Mutating a nanobody against a Microgenomates toxin

The target was a toxin from the Microgenomates group, possibly a single domain of it.

Target sequence: MVFKFKYNVSFDSDKNTLLKETRGMSFEDLLDLVYNGKVLDNIEHNNLKKHPNQSVLIIKTTGYVYAMPYVIDDKKKMIFLKTAYPSHNLTKKYAKNNTG

Starting nanobody, numbered sequentially like the target: QVQLQQSGGGLVQAGGSLRLSCAASGRTSSRYTVGWFRQAPGKEREFVGGIYGPIFADTYADSVRGRFTISRDDAKATVYLQMNSLKPEDTAVYYCATQSREALPTGSEDFYIWGQGTQVTVSS

Modelled complex:
């Protein structure tokens, strides 16, 4: 099954270039995984004091699990991808649980 | 632990409407994925539609698209299946199902918690 976001998705092009250069993984690459259902979780940001209303998609890759923080704007009907990073801790956490 | 309680089934004439309810206990958030499935006698269980947390579009099987709508009420921790323009072919036991996280499912095996089922019967 192929999934779709209910809102338009955007991101900073310079950030995307940086991700590609430093991680070998673009927002487009991560979104392709999301559209193909490689989402392990969708959680609130752990630092809501500095990042209120920010959530994090937890994405399964062939390597590390990636965290992709995003903000939703219901008024503009937009989802903005902030960044993405691999996480050793998240990889360990979700390696023991395939789903649920 | 999440448990699902279903209600709202029954007998209805073709062309009619029903709304099924799937109430979750042990949760107060609509961020969890909920899938609706149905099984007619002698047939395999089939996917009807799904709602996938706050940012993903709902999905529907082709056989029900345009007639069935999934919605949720966060305050009641309840997901609904509104079934309009019902046909005799929609006769089945309907199940809601969920998982403990907001993962995206790849099939019915990704749902670990199932409601008890509710009978929907559509007379011609």
């Amino acid at each position: 099954m192929v999934f779709k976001f209910k809102y338009n998705v955007s991101f900073d092009s310079d950030k995307n270039t940086l991700l590609k250069e430093t991680r070998g993984m673009s927002f487009e690459d991560l979104l392709d995984l999301v559209y193909n259902g490689k989402v392990l979780d969708n959680i609130e940001h752990n630092n809501l004091k500095k990042h209120p209303n920010q959530s994090v998609l937890i994405i399964k890759t062939t390597g590390y699990v990636y965290a992709m923080p995003y903000v939703i704007d219901d008024k503009k009907k937009m989802i903005f991808l902030k960044t993405a990073y691999p996480s050793h801790n998240l990889t360990k956490k979700y390696a023991k649980n395939n789903t649920g | 632990q999440v448990q699902l309680q279903q209600s709202g089934g029954g007998l209805v004439q073709a062309g009619g409407s029903l709304r099924l309810s799937c109430a979750a206990s042990g949760r107060t958030s609509s961020r969890y994925t909920v899938g609706w499935f149905r099984q007619a006698p002698g047939k395999e269980r089939e996917f009807v539609g799904g709602i996938y947390g706050p940012i993903f579009a709902d999905t529907y099987a082709d056989s029900v698209r345009g007639r069935f709508t999934i919605s949720r009420d966060d305050a009641k921790a309840t997901v609904y299946l509104q079934m309009n323009s019902l046909k005799p072919e929609d006769t089945a036991v309907y199940y809601c199902a969920t998982q403990s996280r907001e993962a995206l499912p790849t099939g019915s095996e990704d749902f670990y918690i199932w409601g008890q089922g509710t009978q929907v019967t559509v007379s011609s």

All structures and binding outcomes here were predicted computationally, not measured.

The first mutant carried F56Y in the binder's CDR2, where Phe56 had rested against target Phe5, Val34 and Leu57. The mutation was predicted to hurt binding badly. Tyr56 kept Val34 and reached Phe3 but left Phe5 and Leu57, and the backbone hydrogen bond from binder Pro54 to target Lys6 disappeared. The added hydroxyl probably fitted poorly in this hydrophobic patch.

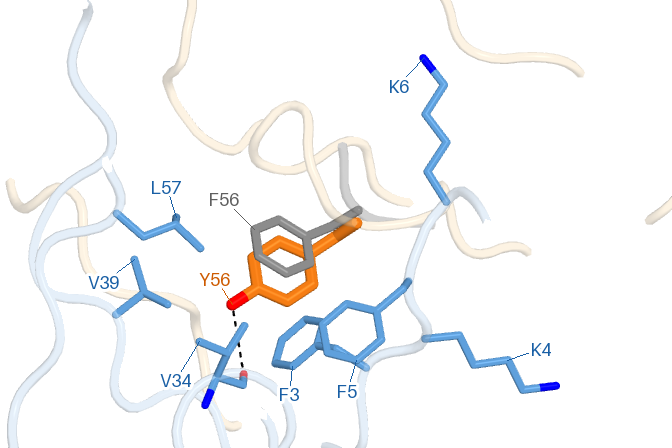
F56Y near target Phe5, Val34 and Leu57, with the old side chain in gray, the new one in orange and target residues in blue. Throughout, dashed lines are the polar contacts of just the one model drawn; the description keeps to bonds found in a majority of the models.

F56P+D110E changed the same phenylalanine along with CDR3 Asp110, which had no stable contact with the target. In the model, the pair left the binder far worse at binding. No reliable pose emerged. Proline removed the aromatic ring and restricted the backbone, though the change at 110 could also have contributed.

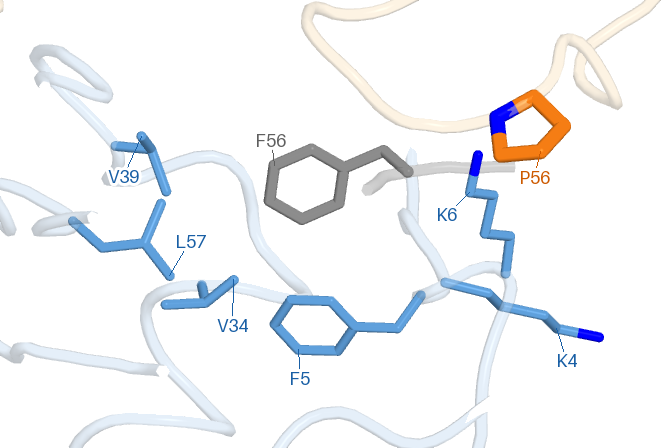
F56P overlaid on the parent pose, near target Phe5, Val34 and Leu57.

A57P+F111Y altered binder Ala57, which lay against target Lys4 and shared a backbone hydrogen bond with it, and Phe111, which had no consistent target contact. This mutant was expected to bind much worse, and its placement was uncertain. Proline lacks a backbone NH, so it may have broken the pairing with Lys4.

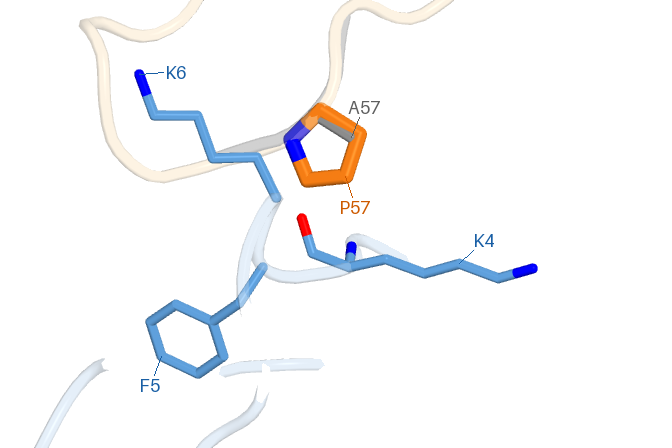
A57P overlaid on the parent pose, beside target Lys4, Phe5 and Lys6.

F56H+R101Y replaced Phe56 in the hydrophobic patch and CDR3 Arg101, which had touched target Asp41, Tyr94 and Asn97. The computed effect on binding was strongly unfavorable, with no dependable pose. Histidine may have been too polar for the patch, but the two mutations could not be separated.

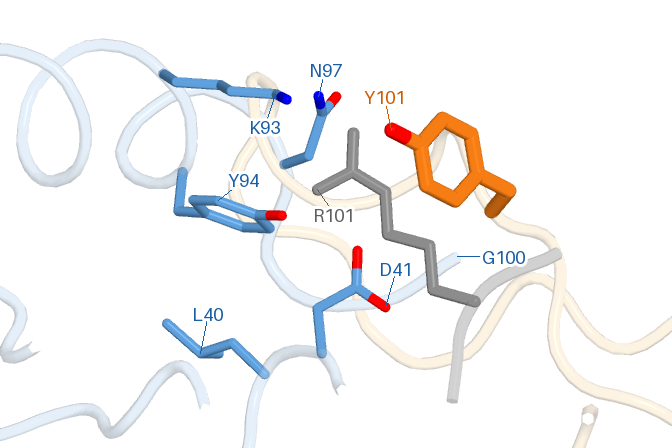
R101Y overlaid on the parent pose, near target Asp41, Tyr94 and Asn97.

Y52N+P54E changed CDR2 Tyr52, which touched target Phe3, and Pro54, whose backbone bonded to target Lys6. The prediction was a steep loss of binding. The complex could not be modelled with confidence; losing either the aromatic contact or proline's hold on the loop shape might have been responsible.

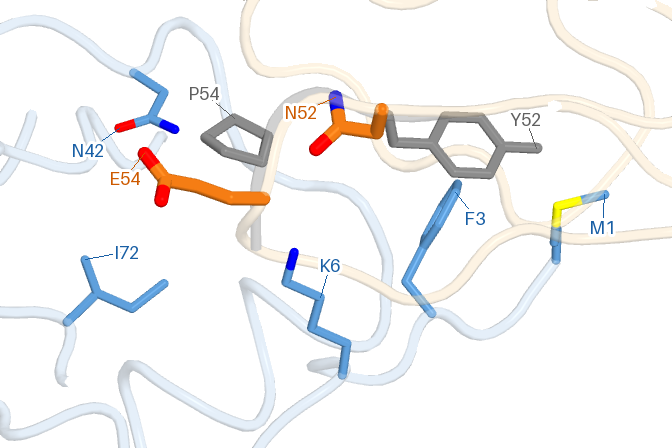
Y52N+P54E overlaid on the parent pose, near target Phe3 and Lys6.

L104P+T106S lay in CDR3. Leu104 had contacted target Phe3, Gly37 and Val39 and paired with the Val39 backbone, while Thr106 only grazed Gly37. The modelled binder came out much poorer at binding. Pro104 touched only Val39, without the hydrogen bond, and Ser106 made no lasting contact. Proline plausibly removed both a hydrophobic anchor and a backbone donor.

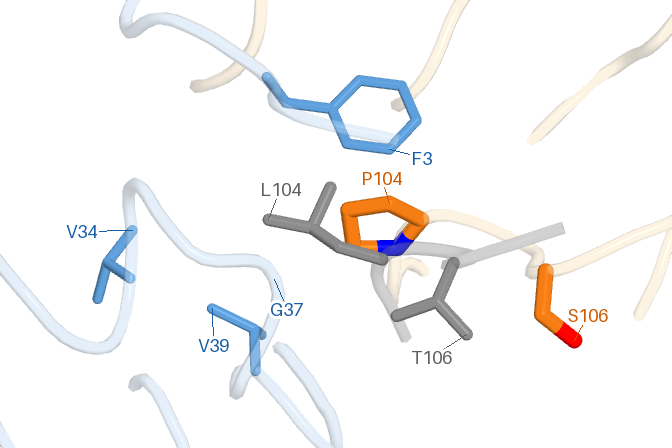
L104P+T106S beside target Phe3, Gly37 and Val39.

F56Q+E102G changed Phe56 together with CDR3 Glu102, which had hydrogen-bonded to target Asn42 and, through its backbone, to Asp41. For this mutant, predicted binding was far weaker, and no trustworthy pose was found. A polar amide was probably a poor substitute for the phenyl ring, although glycine's share was unknown.

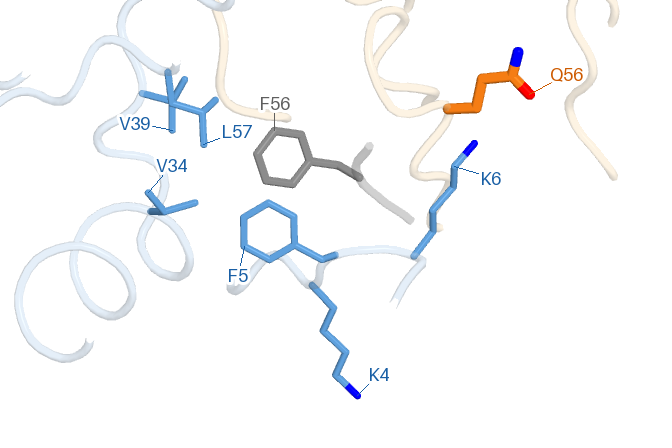
F56Q overlaid on the parent pose, near target Phe5, Val34 and Leu57.

A103W+T106Q replaced binder Ala103, which sat against target Leu40, and Thr106, at the edge of target Gly37. The modelled effect was highly unfavorable. Trp103 still touched Leu40, and Gln106 gained a backbone bond to target Met1. However, binder Arg101 lost target Asp41 and Tyr94, and binder Glu102 lost its bond to Asp41 while sitting near that like charge. The bulky indole may have displaced the loop.

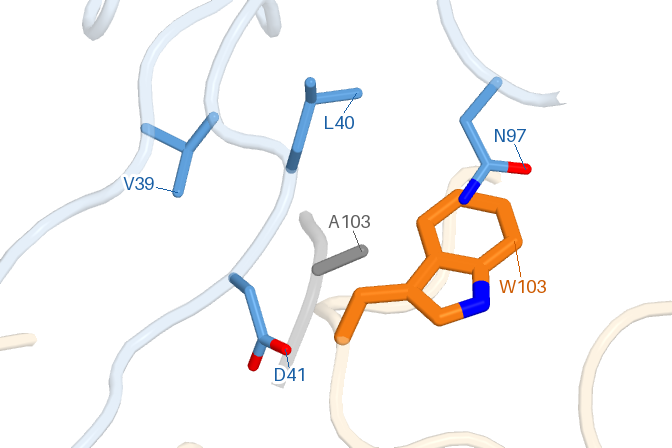
A103W near target Val39, Leu40 and Asp41.

R101Y+T106H again altered binder Arg101, beside target Asp41, Tyr94 and Asn97, and the lightly engaged Thr106. The pair was predicted to hurt binding. Tyr101 retained only Asp41, while His106 bonded to the target's Gly37 backbone. A rigid ring may have been awkward beside Asp41, but neither mutation was tested alone.

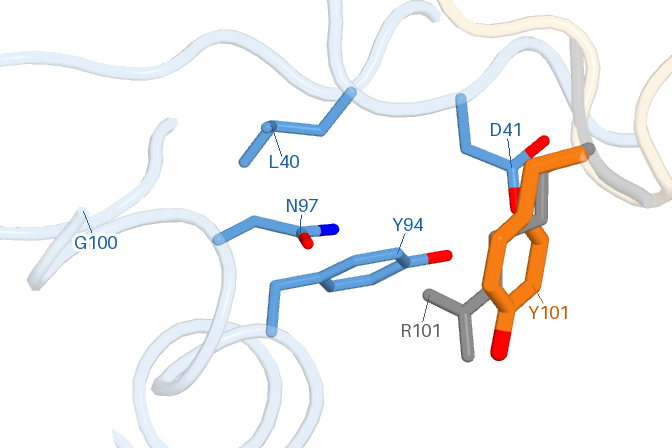
R101Y near target Asp41, Tyr94 and Asn97.

D110V changed only binder Asp110, which had no persistent target contact. In the model, it left the binder far worse at binding, with no credible pose. Contacts did not explain this; the aspartate may have supported the shape of CDR3.

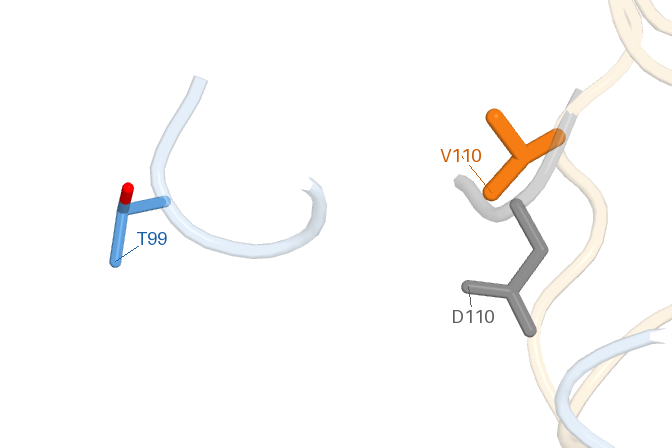
D110V with target Thr99.

A57E+S100G changed binder Ala57, paired with target Lys4, and Ser100, which had no regular target contact. This mutant was predicted to bind better and became the parent sequence. Glu57 kept the Lys4 contacts and also reached target Lys6. Gly100 stayed off the target, and binder Glu102 lost its bond to Asp41. A carboxylate between lysines was a plausible benefit, though glycine might also have helped.

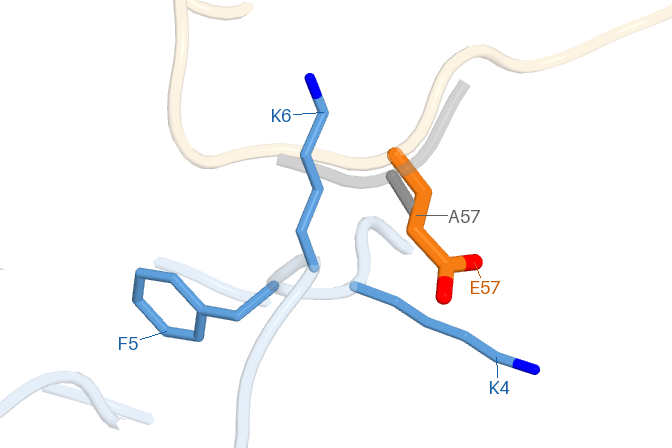
A57E beside target Lys4 and Lys6.

R101N replaced binder Arg101, which in the new parent touched target Asp41 and Tyr94. Its computed effect was favorable, and it was carried forward. Asn101 kept Asp41 and hydrogen-bonded to the target's Leu40 backbone, while binder Glu102 regained its bond to Asp41. A short polar side chain apparently let the loop settle better here.

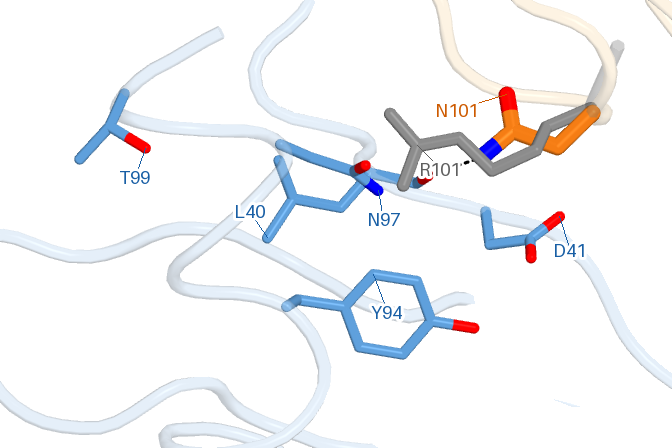
R101N near target Leu40, Asp41 and Tyr94.

E102G+P105A altered binder Glu102, bonded to target Asp41 and Asn42, and Pro105, which lay against target Phe3. The pair was predicted to help binding and joined the parent sequence. Gly102 kept the backbone bond to Asp41, Ala105 only brushed Phe3, and Asn101 lost its bond to Leu40. CDR1 Arg31 gained hydrogen bonds to target Asn42 and the Ile43 backbone. Removing glutamate may have eased repulsion from Asp41 and made room for Arg31, but the credit belonged to the pair.

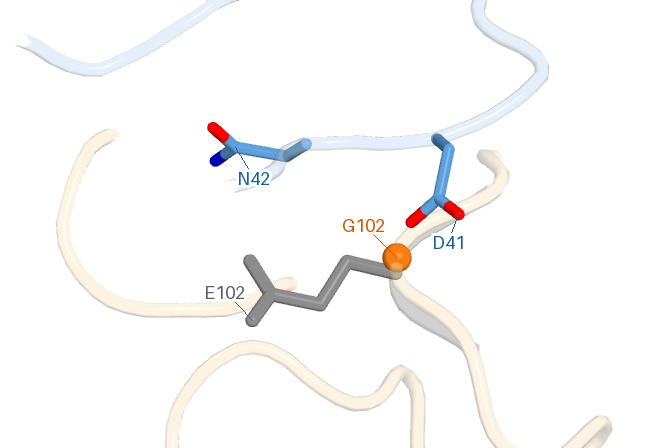
E102G beside target Asp41 and Asn42.

F56I+E57K changed binder Phe56, still on target Phe5, Val34 and Leu57, and Glu57, beside target Lys4 and Lys6. The model rated this binder far worse at binding and could not place it reliably. Lysine probably faced repulsion from the target lysines, and branched isoleucine may have filled the patch poorly.

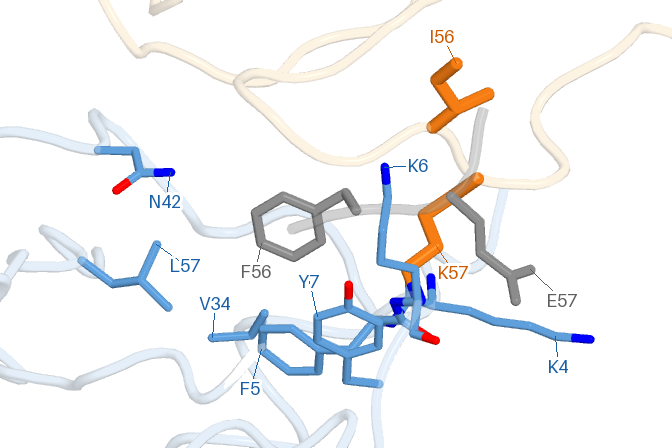
F56I+E57K overlaid on the parent pose, near target Lys4, Phe5, Lys6 and Val34.

E57G removed the binder side chain that touched target Lys4 and Lys6. The mutant was expected to bind worse than the parent sequence. Gly57 preserved the backbone bond to Lys4 but lost the other contacts with those lysines. This suggested that the glutamate side chain mattered, although glycine's flexibility could also have been costly.

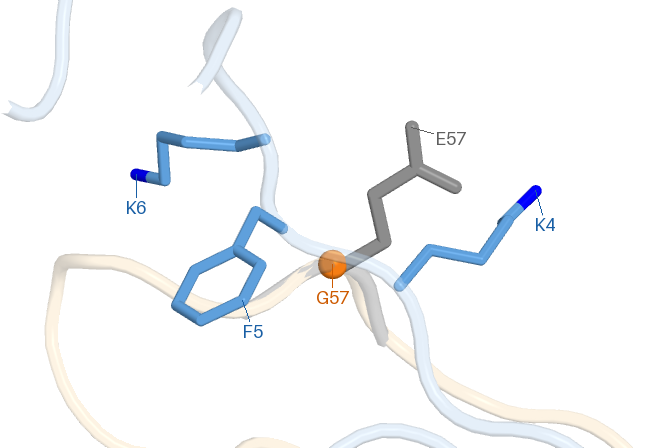
E57G beside target Lys4 and Lys6.

F56L+D110N replaced binder Phe56, on target Phe5, Val34 and Leu57, and Asp110, which lacked a stable contact. The predicted effect on binding was unfavorable. Leu56 reached only Phe5, and Asn110 remained off the target. Leucine seemed too small to span the patch, though the lost charge at 110 may also have counted.

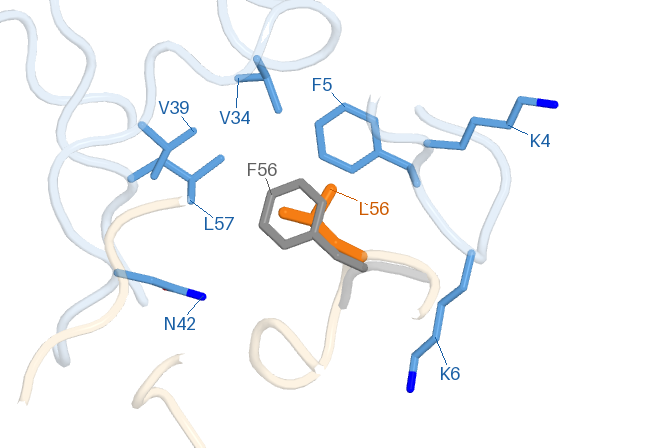
F56L near target Phe5, Val34 and Leu57.

The best design carried A57E+S100G+R101N+E102G+P105A. It was predicted to bind far better than the starting nanobody, with a confidently modelled interface.

Final sequence: QVQLQQSGGGLVQAGGSLRLSCAASGRTSSRYTVGWFRQAPGKEREFVGGIYGPIFEDTYADSVRGRFTISRDDAKATVYLQMNSLKPEDTAVYYCATQGNGALATGSEDFYIWGQGTQVTVSS

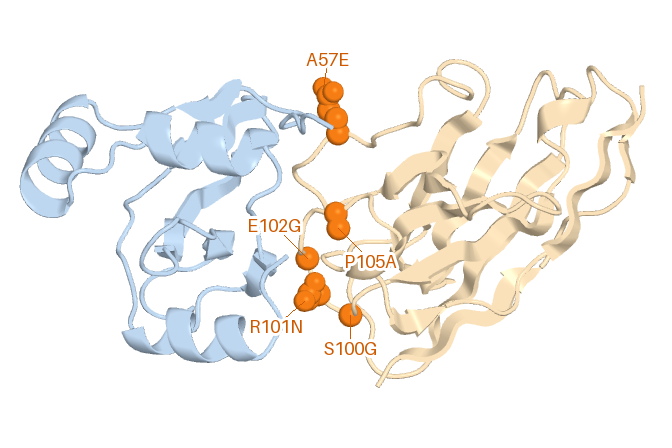
The final complex, with the target in pale blue, the binder in pale orange and side chains that differ from the start as orange spheres.

The predictions favored a hydrophobic CDR2 core, with binder Phe56 spanning target Phe5, Val34 and Leu57. Its neighbor Ile55, never mutated, contacted target Phe5, Leu57, Tyr70, Ile72 and Ile79. Backbone bonds from binder positions 55 and 57 to target Lys6 and Lys4 held this segment, and glutamate at 57 suited those lysines.

In CDR3, the predictions favored Leu104 against target Phe3, Gly37 and Val39, with its backbone bonded to Val39. Near target Leu40 and Asp41, they favored small residues: asparagine at 101, glycine at 102 and alanine at 103. Binder Arg31 supplied hydrogen bonds to target Asn42, Ile43 and Ser55.

Every mutant that replaced Phe56 or Asp110 was predicted to bind worse, even though Asp110 made no stable target contact. The predictions also argued against proline at 57 or 104, lysine or glycine at 57, bulky rings at 101 or 103, and changing Tyr52 and Pro54 together, although most of that evidence came from paired mutations.